# Shaping a nanobody interface with TusB

The starting design is a 120-residue nanobody modelled against TusB, an archaeal sulfurtransferase complex subunit.

Nanobody: QVQLQESGGGLVQAGGSLRLSCAASGSIRGILYTGWYRQAPGKQRELLASIIIFDLTGYADSVKDRFTISRDNAKNTVYLQINSLKPEDTAVYYCNSLLELSEDDFENYWGQGTQVTVSS

Target: MKTILFLNKLDPQAISLAEALREKGEEVDAVLIQDAVYLALRGGRYSADVERAVENGVRFYLLENDVEKRGIRHKLTADPELVDYDALVELLLREDRRVLNL

Computed backbone of the complex, before any changes:
Amino acid sequence: MKTILFLNKLDPQAISLAEALREKGEEVDAVLIQDAVYLALRGGRYSADVERAVENGVRFYLLENDVEKRGIRHKLTADPELVDYDALVELLLREDRRVLNL
Amino acid sequence: QVQLQESGGGLVQAGGSLRLSCAASGSIRGILYTGWYRQAPGKQRELLASIIIFDLTGYADSVKDRFTISRDNAKNTVYLQINSLKPEDTAVYYCNSLLELSEDDFENYWGQGTQVTVSS
Repeated sequence: MKTILFLNKLDPQAISLAEALREKGEEVDAVLIQDAVYLALRGGRYSADVERAVENGVRFYLLENDVEKRGIRHKLTADPELVDYDALVELLLREDRRVLNL
Repeated sequence: QVQLQESGGGLVQAGGSLRLSCAASGSIRGILYTGWYRQAPGKQRELLASIIIFDLTGYADSVKDRFTISRDNAKNTVYLQINSLKPEDTAVYYCNSLLELSEDDFENYWGQGTQVTVSS
């Protein structure tokens, strides 16, 4: 099972959910948009949680436009993948997945 | 049984407008993606506009100032407002949607198309 978590809010409980799904053996992509991109801010309140989630196999995708608008492109922890709108659409259209909006 | 149906096409004068609808029917939990496409005779089908969750939208450069995509989740319907129409916009317009059927079941569907004809 592959799960995509879409997040538009600064909500650390979504990281805990992602890790719980990984413990069940699911593939997990976490897509961060709008203010949720701040979860990956290096040295931020939740950077250690994101780093731990990456170590546990969660893959993070941040909408590039939201990162650029906020001036944090070079301030992200855990080297997440920056994606444009078209790449997000491609992630959604992959087969054999569920999508959770948080 | 799940289906997509386009409506709202027709004959319109150049400079006019139409609102196309893409309605999902049947037992669905939601719409994750809808893309509006068109195909003119002898041409490849082209993507015009798309909308995904949280109402993020994207547009082809050729139409971004004239077309607007939107959705009504209560009606499971996605709209394409097409303004300032030109004869070169004449085509069959199709919607393609990724629908959530159940927690673990996501399926991609195409509609049958709706004809838009723009006279000069």

All structures and outcomes here come from computation, not experiment. Numbering runs sequentially along each chain and follows no antibody scheme.

In CDR2, Ser50 hydrogen-bonds to target Tyr85, which Ile52 and Leu56 also contact, while Ile53 and Phe54 meet target Phe6. In CDR1, Leu32 rests on target Val99, and Tyr33 on the target's helical Val89 and Leu93. CDR3 reaches target Arg98 through Glu103 and Phe106. Each mutant is made from, and compared with, the best design so far, called the reference.

## The CDR3 edge

Glu100→Gln + Asp105→Phe is computed to be negative for binding. Neither position holds a steady target contact before or after. Glu103 loses its salt bridge to target Arg98, but the contacts do not establish a cause.

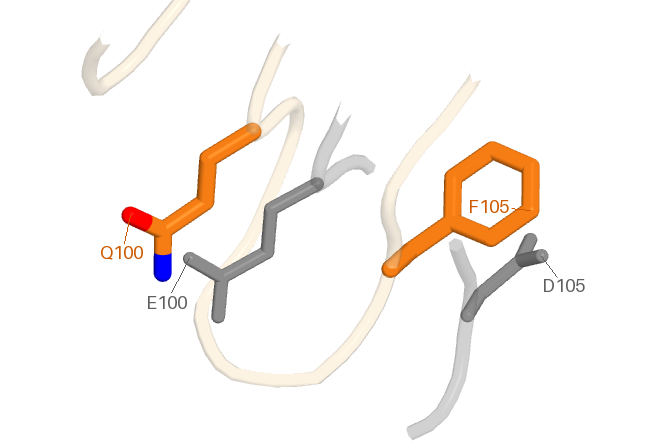
Glu100→Gln + Asp105→Phe, with old side chains gray and new ones orange; target residues, blue elsewhere, are too distant to appear. Dashes in these pictures mark polar contacts in a single prediction; only those that persist from model to model count as bonds in the text.

With Asn108→Gln, the binder is predicted to be tighter, and this mutant becomes the reference. Both amides only graze target Leu93, so the contacts leave the benefit of the longer side chain unexplained.

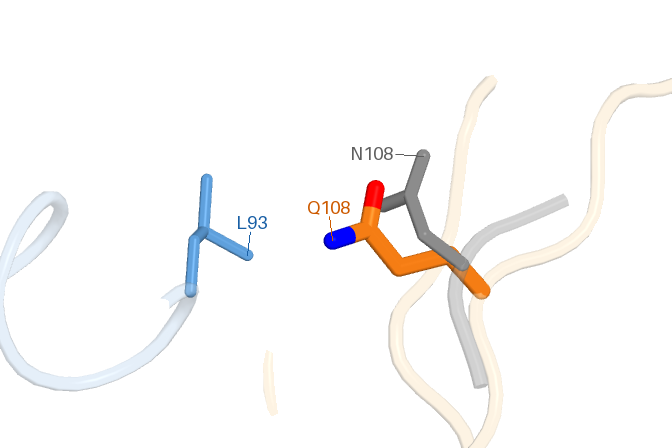
Asn108→Gln beside target Leu93.

## The target's Tyr85 helix and neighboring strands

Where Ile52→Trp + Asp104→Gln is made, predicted affinity falls steeply, and no reliable pose emerges. In the reference, Ile52 lies against target Tyr85 and Leu92, and Asp104 forms a salt bridge with target Arg98. Crowding by the indole, loss of the charge, or both could be responsible.

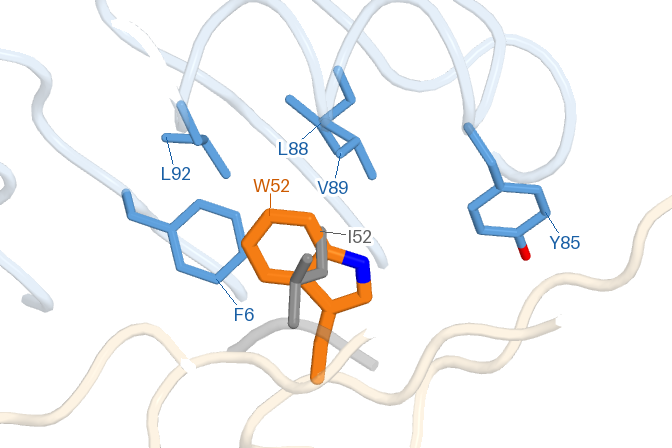
Ile52→Trp among target Phe6, Tyr85 and Leu92.

The modelled effect of Leu56→Pro + Leu98→Tyr is a large reduction in binding. Leu56 covers target Ile33 and Tyr85 and Leu98 meets target Leu93, whereas the mutant cannot be placed with confidence. Proline may distort CDR2, or tyrosine may be too bulky for its site.

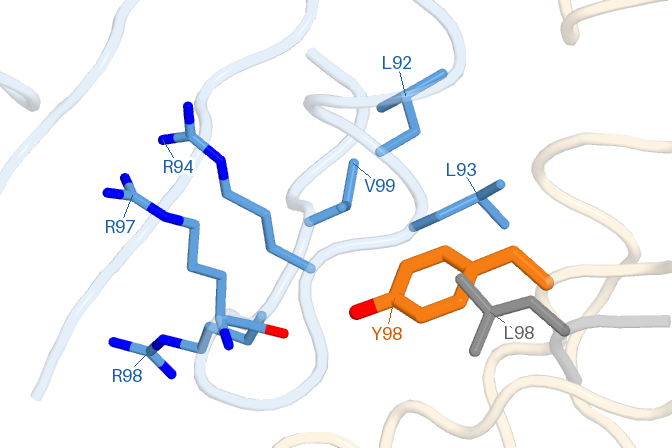
Leu98→Tyr near target Leu92, Leu93 and Val99.

The predicted affinity of Ser50→Gly + Ile52→Trp decreases sharply, again without a dependable pose. Glycine removes the hydroxyl that bonds to target Tyr85. Both Trp52 mutants fare badly, suggesting limited room beside the helix, although neither isolates that substitution.

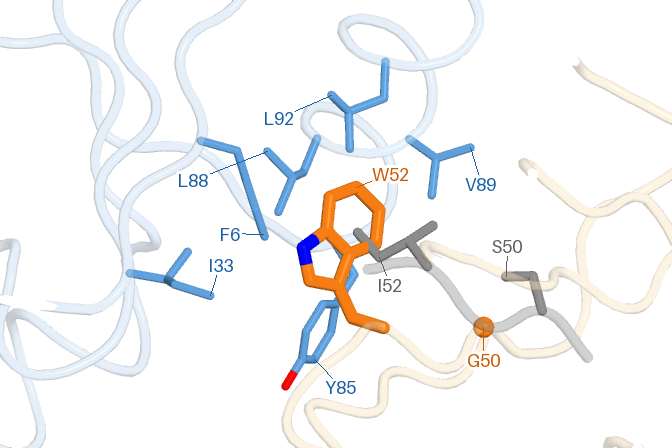
Ser50→Gly + Ile52→Trp with target Phe6, Tyr85 and Leu92.

Per the model, Ser50→Asp + Phe54→Leu probably lowers affinity greatly. Asp50 keeps the hydrogen bonds to target Tyr85, and Gly58 adds one. However, Leu54 lacks the ring's contact with target Phe6, Asp104 loses its salt bridge, and Phe106 leaves target Val99. These losses, or the cost of partly burying a carboxylate, may outweigh the added bond.

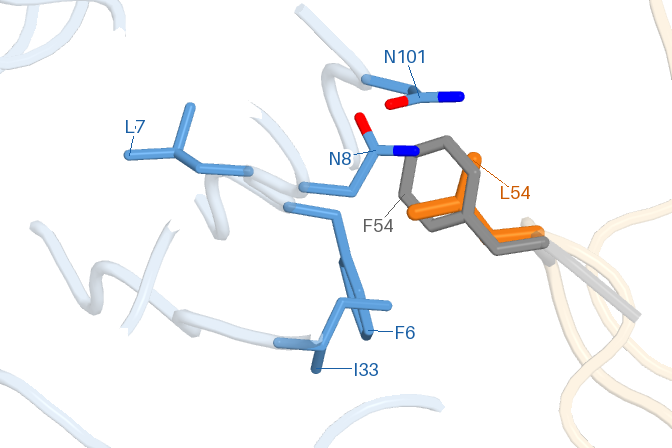
Phe54→Leu near target Phe6, Asn8, Ile33 and Asn101.

Computed against the reference, Ile53→Leu is flat for binding and is not kept. Either isomer offers target Phe6 a similar hydrophobic contact.

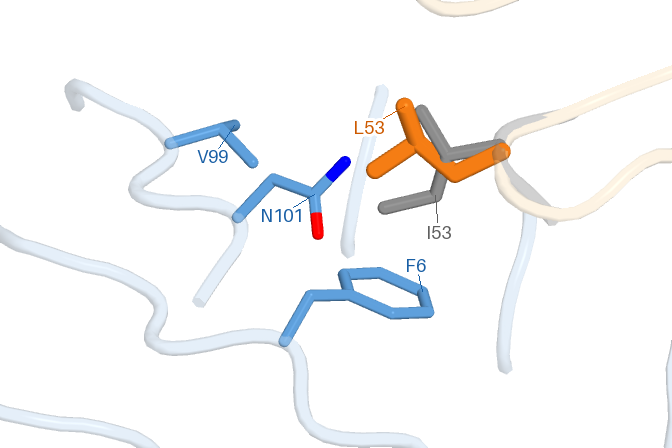
Ile53→Leu beside target Phe6, Val99 and Asn101.

Thr57→Gln + Glu100→Gln is expected to bind more tightly and becomes the reference. Position 57 still only brushes target Tyr85, and position 100 has no steady partner, so the contacts do not explain the gain. The Glu103 salt bridge disappears here too, which suggests that it is dispensable and that Phe105 was the likelier liability in the first mutant.

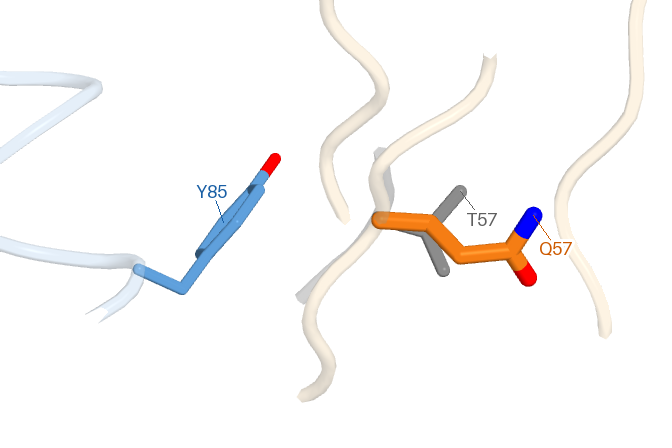
Thr57→Gln beside target Tyr85.

## The hydrophobic face of CDR1 and CDR2

With Tyr33→Gly + Ile51→Phe, modelled affinity drops far, and the pose becomes uncertain. Glycine removes the ring covering target Val89 and Leu93. Ile51 scarcely reaches target Tyr85, so phenylalanine there might instead disturb the nanobody's own packing. The two effects cannot be separated.

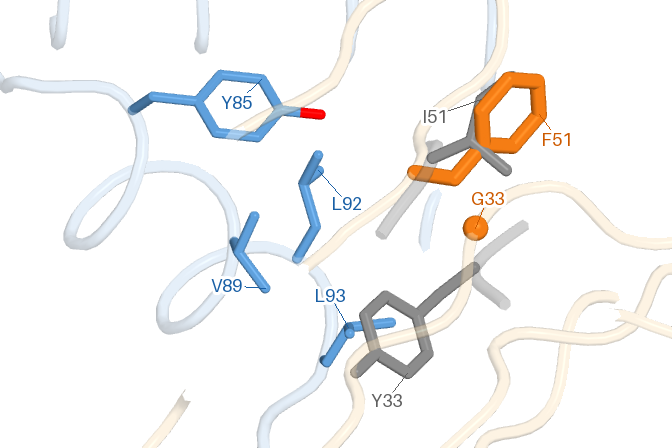
Tyr33→Gly + Ile51→Phe with target Tyr85, Val89 and Leu93.

The predicted effect of Leu32→Phe is a reduction in binding. The ring retains leucine's contact with target Val99 and adds target Phe6, Leu92 and Asn101. Meanwhile, Phe54, Leu98 and Phe106 lose target Asn101, Leu93 and Arg98, respectively. The larger residue appears to gain contacts at its neighbors' expense.

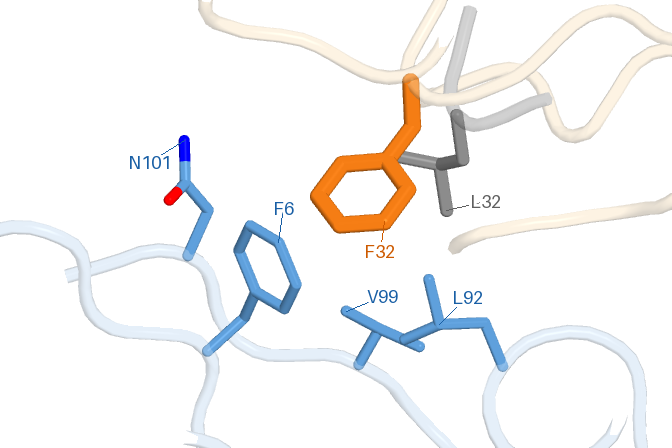
Leu32→Phe among target Phe6, Leu92, Val99 and Asn101.

The computed affinity of Ile52→Glu decreases greatly, leaving no trustworthy pose. A carboxylate is costly to remove from water, and the surface of target Tyr85 and Leu92 that isoleucine covers offers no countercharge. Together with the tryptophan mutants, this suggests a need for a compact, nonpolar residue.

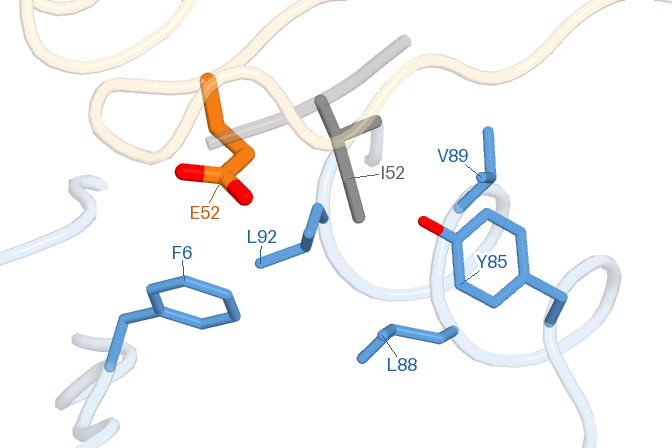
Ile52→Glu among target Phe6, Tyr85, Leu88 and Leu92.

## The target strands at Phe6 and Val99

Per the model, Ile53→Leu + Phe106→Ser probably boosts affinity greatly, and this mutant becomes the reference. Phe106 lay against target Arg98 and Val99; serine keeps the latter contact and hydrogen-bonds to that valine's backbone. Leu53 retains target Phe6 and trades target Asn101 for Asn8.

Nearby, Leu32 gains target Asn101, Ile52 gains target Phe6, and the Gly58 backbone bonds to target Tyr85, while Phe54 releases target Phe6, Asn8 and Ile33. Since Leu53 alone was neutral in an earlier reference, serine plausibly drives the gain, though the two may cooperate.

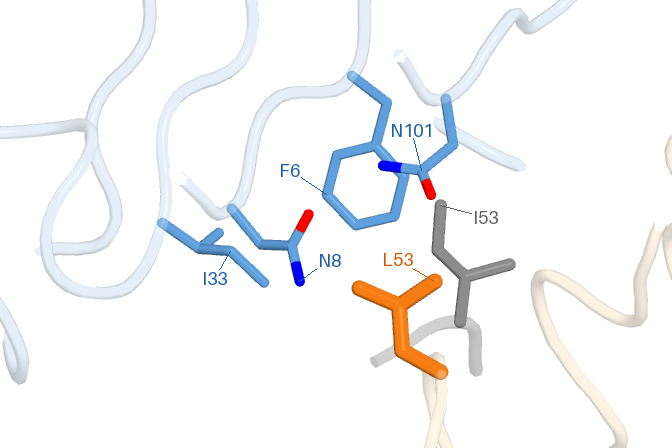
Ile53→Leu near target Phe6, Asn8, Ile33 and Asn101.

Leu53→Tyr + Ser106→Ile is computed to be strongly negative for binding. Tyr53 adds contact with target Ile33 and a hydrogen bond to target Asn101, and Ile106 spreads along target Val99, Leu100 and Asn101. Yet serine's bond to the target backbone vanishes, as does one that Gln100 makes in the reference to the backbone of target Asn101. The extra packing apparently cannot compensate, though either substitution could be at fault.

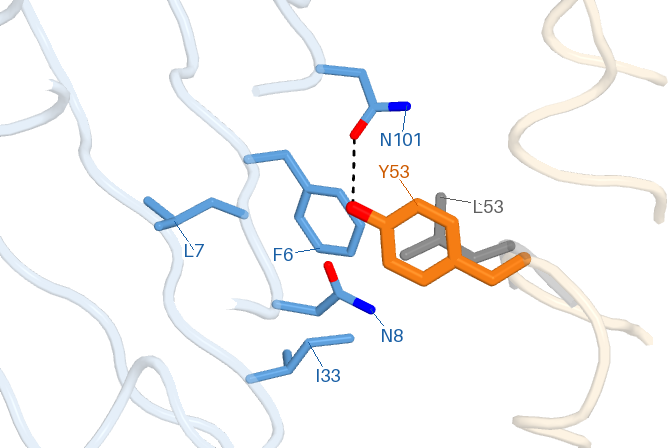
Leu53→Tyr near target Phe6, Asn8, Ile33 and Asn101.

With Ser106→Lys, the binder is predicted to be looser. Lysine exchanges the hydrogen bond to target Val99 for bonds to the backbone of target Leu92, Arg94 and Arg97, and the pose shifts. Phe54 regains target Phe6 and Asn8, but Leu32, Ile52 and Leu53 lose their recently acquired contacts. A short polar residue seems to hold the better alignment.

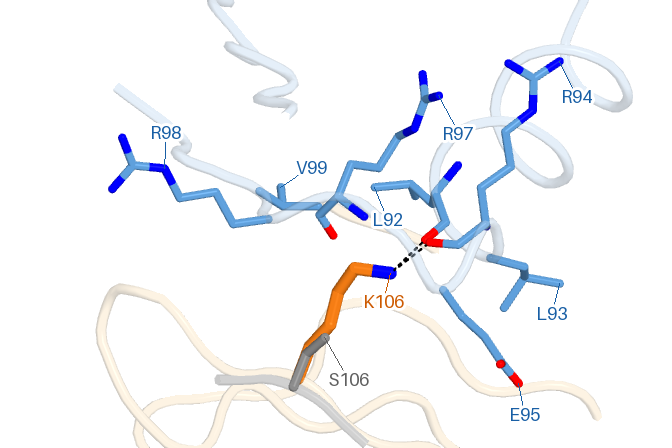
Ser106→Lys near target Leu92, Arg94, Arg97 and Val99, with the old binder overlaid on the new pose.

## The flanks of CDR2 and CDR3

Where Ile51→Leu + Asp104→Glu is made, predicted affinity is preserved, and the reference stands. Position 51 still skims target Tyr85, and position 104 bonds to target Arg98 through its backbone, which either acid can supply. New hydrogen bonds from Asp55 to target Gln34 and from the Leu56 backbone to target Tyr85 bring no evident benefit.

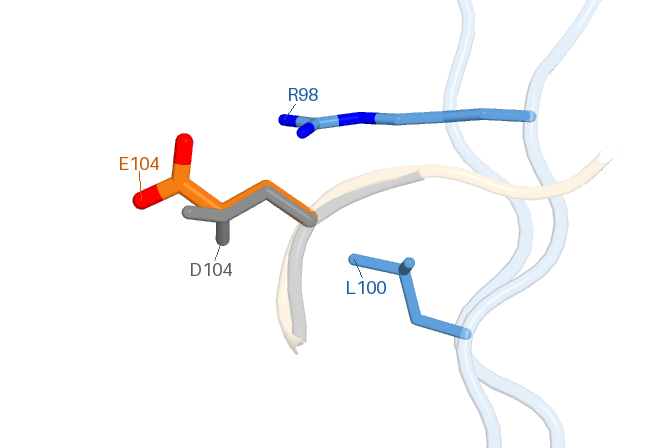
Asp104→Glu beside target Arg98 and Leu100.

The modelled effect of Leu56→Ile + Glu103→Tyr is a reduction in binding. Ile56 keeps target Tyr85 but exchanges target Leu63 for Ile33 and Gln34, while position 103 makes only glancing contact with target Leu100 either way. Branching nearer the backbone may fit position 56 less well, but the lost charge at 103 could also matter.

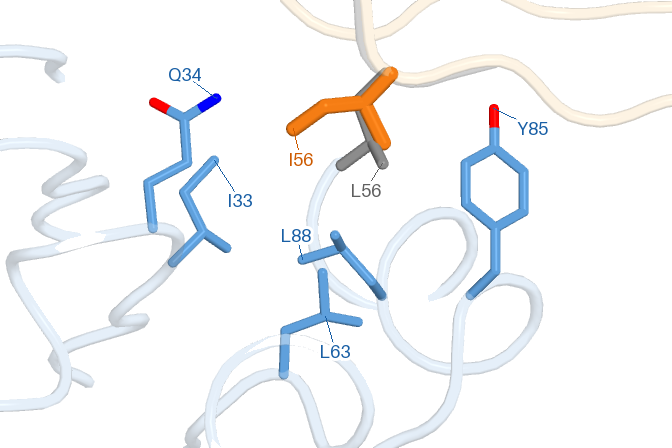
Leu56→Ile among target Ile33, Gln34, Leu63 and Tyr85.

## The whole interface

The best design carries Ile53→Leu + Thr57→Gln + Glu100→Gln + Phe106→Ser + Asn108→Gln. It has a confidently modelled interface and is predicted to bind far better than the starting design.

Final sequence: QVQLQESGGGLVQAGGSLRLSCAASGSIRGILYTGWYRQAPGKQRELLASIILFDLQGYADSVKDRFTISRDNAKNTVYLQINSLKPEDTAVYYCNSLLQLSEDDSEQYWGQGTQVTVSS

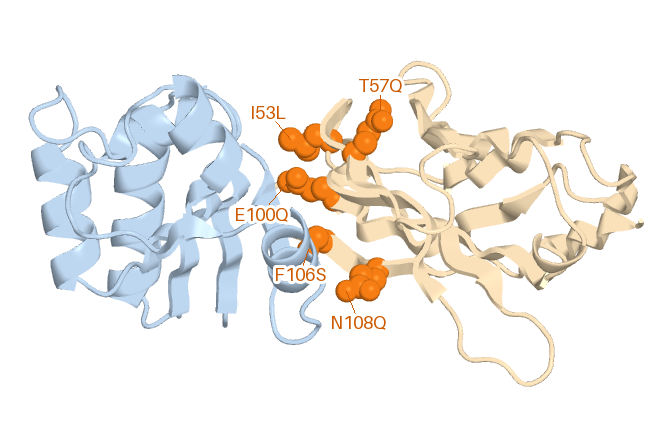
The final complex, with TusB pale blue, the nanobody pale orange and the substituted side chains as orange spheres.

Against TusB, the predictions favor a hydrophobic center of medium-sized aliphatic residues: Ile52 between target Phe6 and the Tyr85 helix, Leu53 on target Phe6, Leu56 on target Leu63 and Tyr85, and Leu32 and Leu98 on target Val99. The Tyr33 ring covers target Val89 and Leu93.

Around this center they favor hydrogen bonds from uncharged groups. Ser50 and the Gly58 backbone engage target Tyr85, while Gln100, the small Ser106 and Gln108 reach the target backbone at Asn101, Val99 and Leu93, respectively.

They disfavor a negative charge at binder position 52, phenylalanine at 32 and lysine at 106. Paired substitutions also caution against large rings at 52, 53 and 98, glycine at 33 or 50, and proline at 56. On this surface, a side chain that fits with its neighbors appears to be worth more than one that simply adds contacts.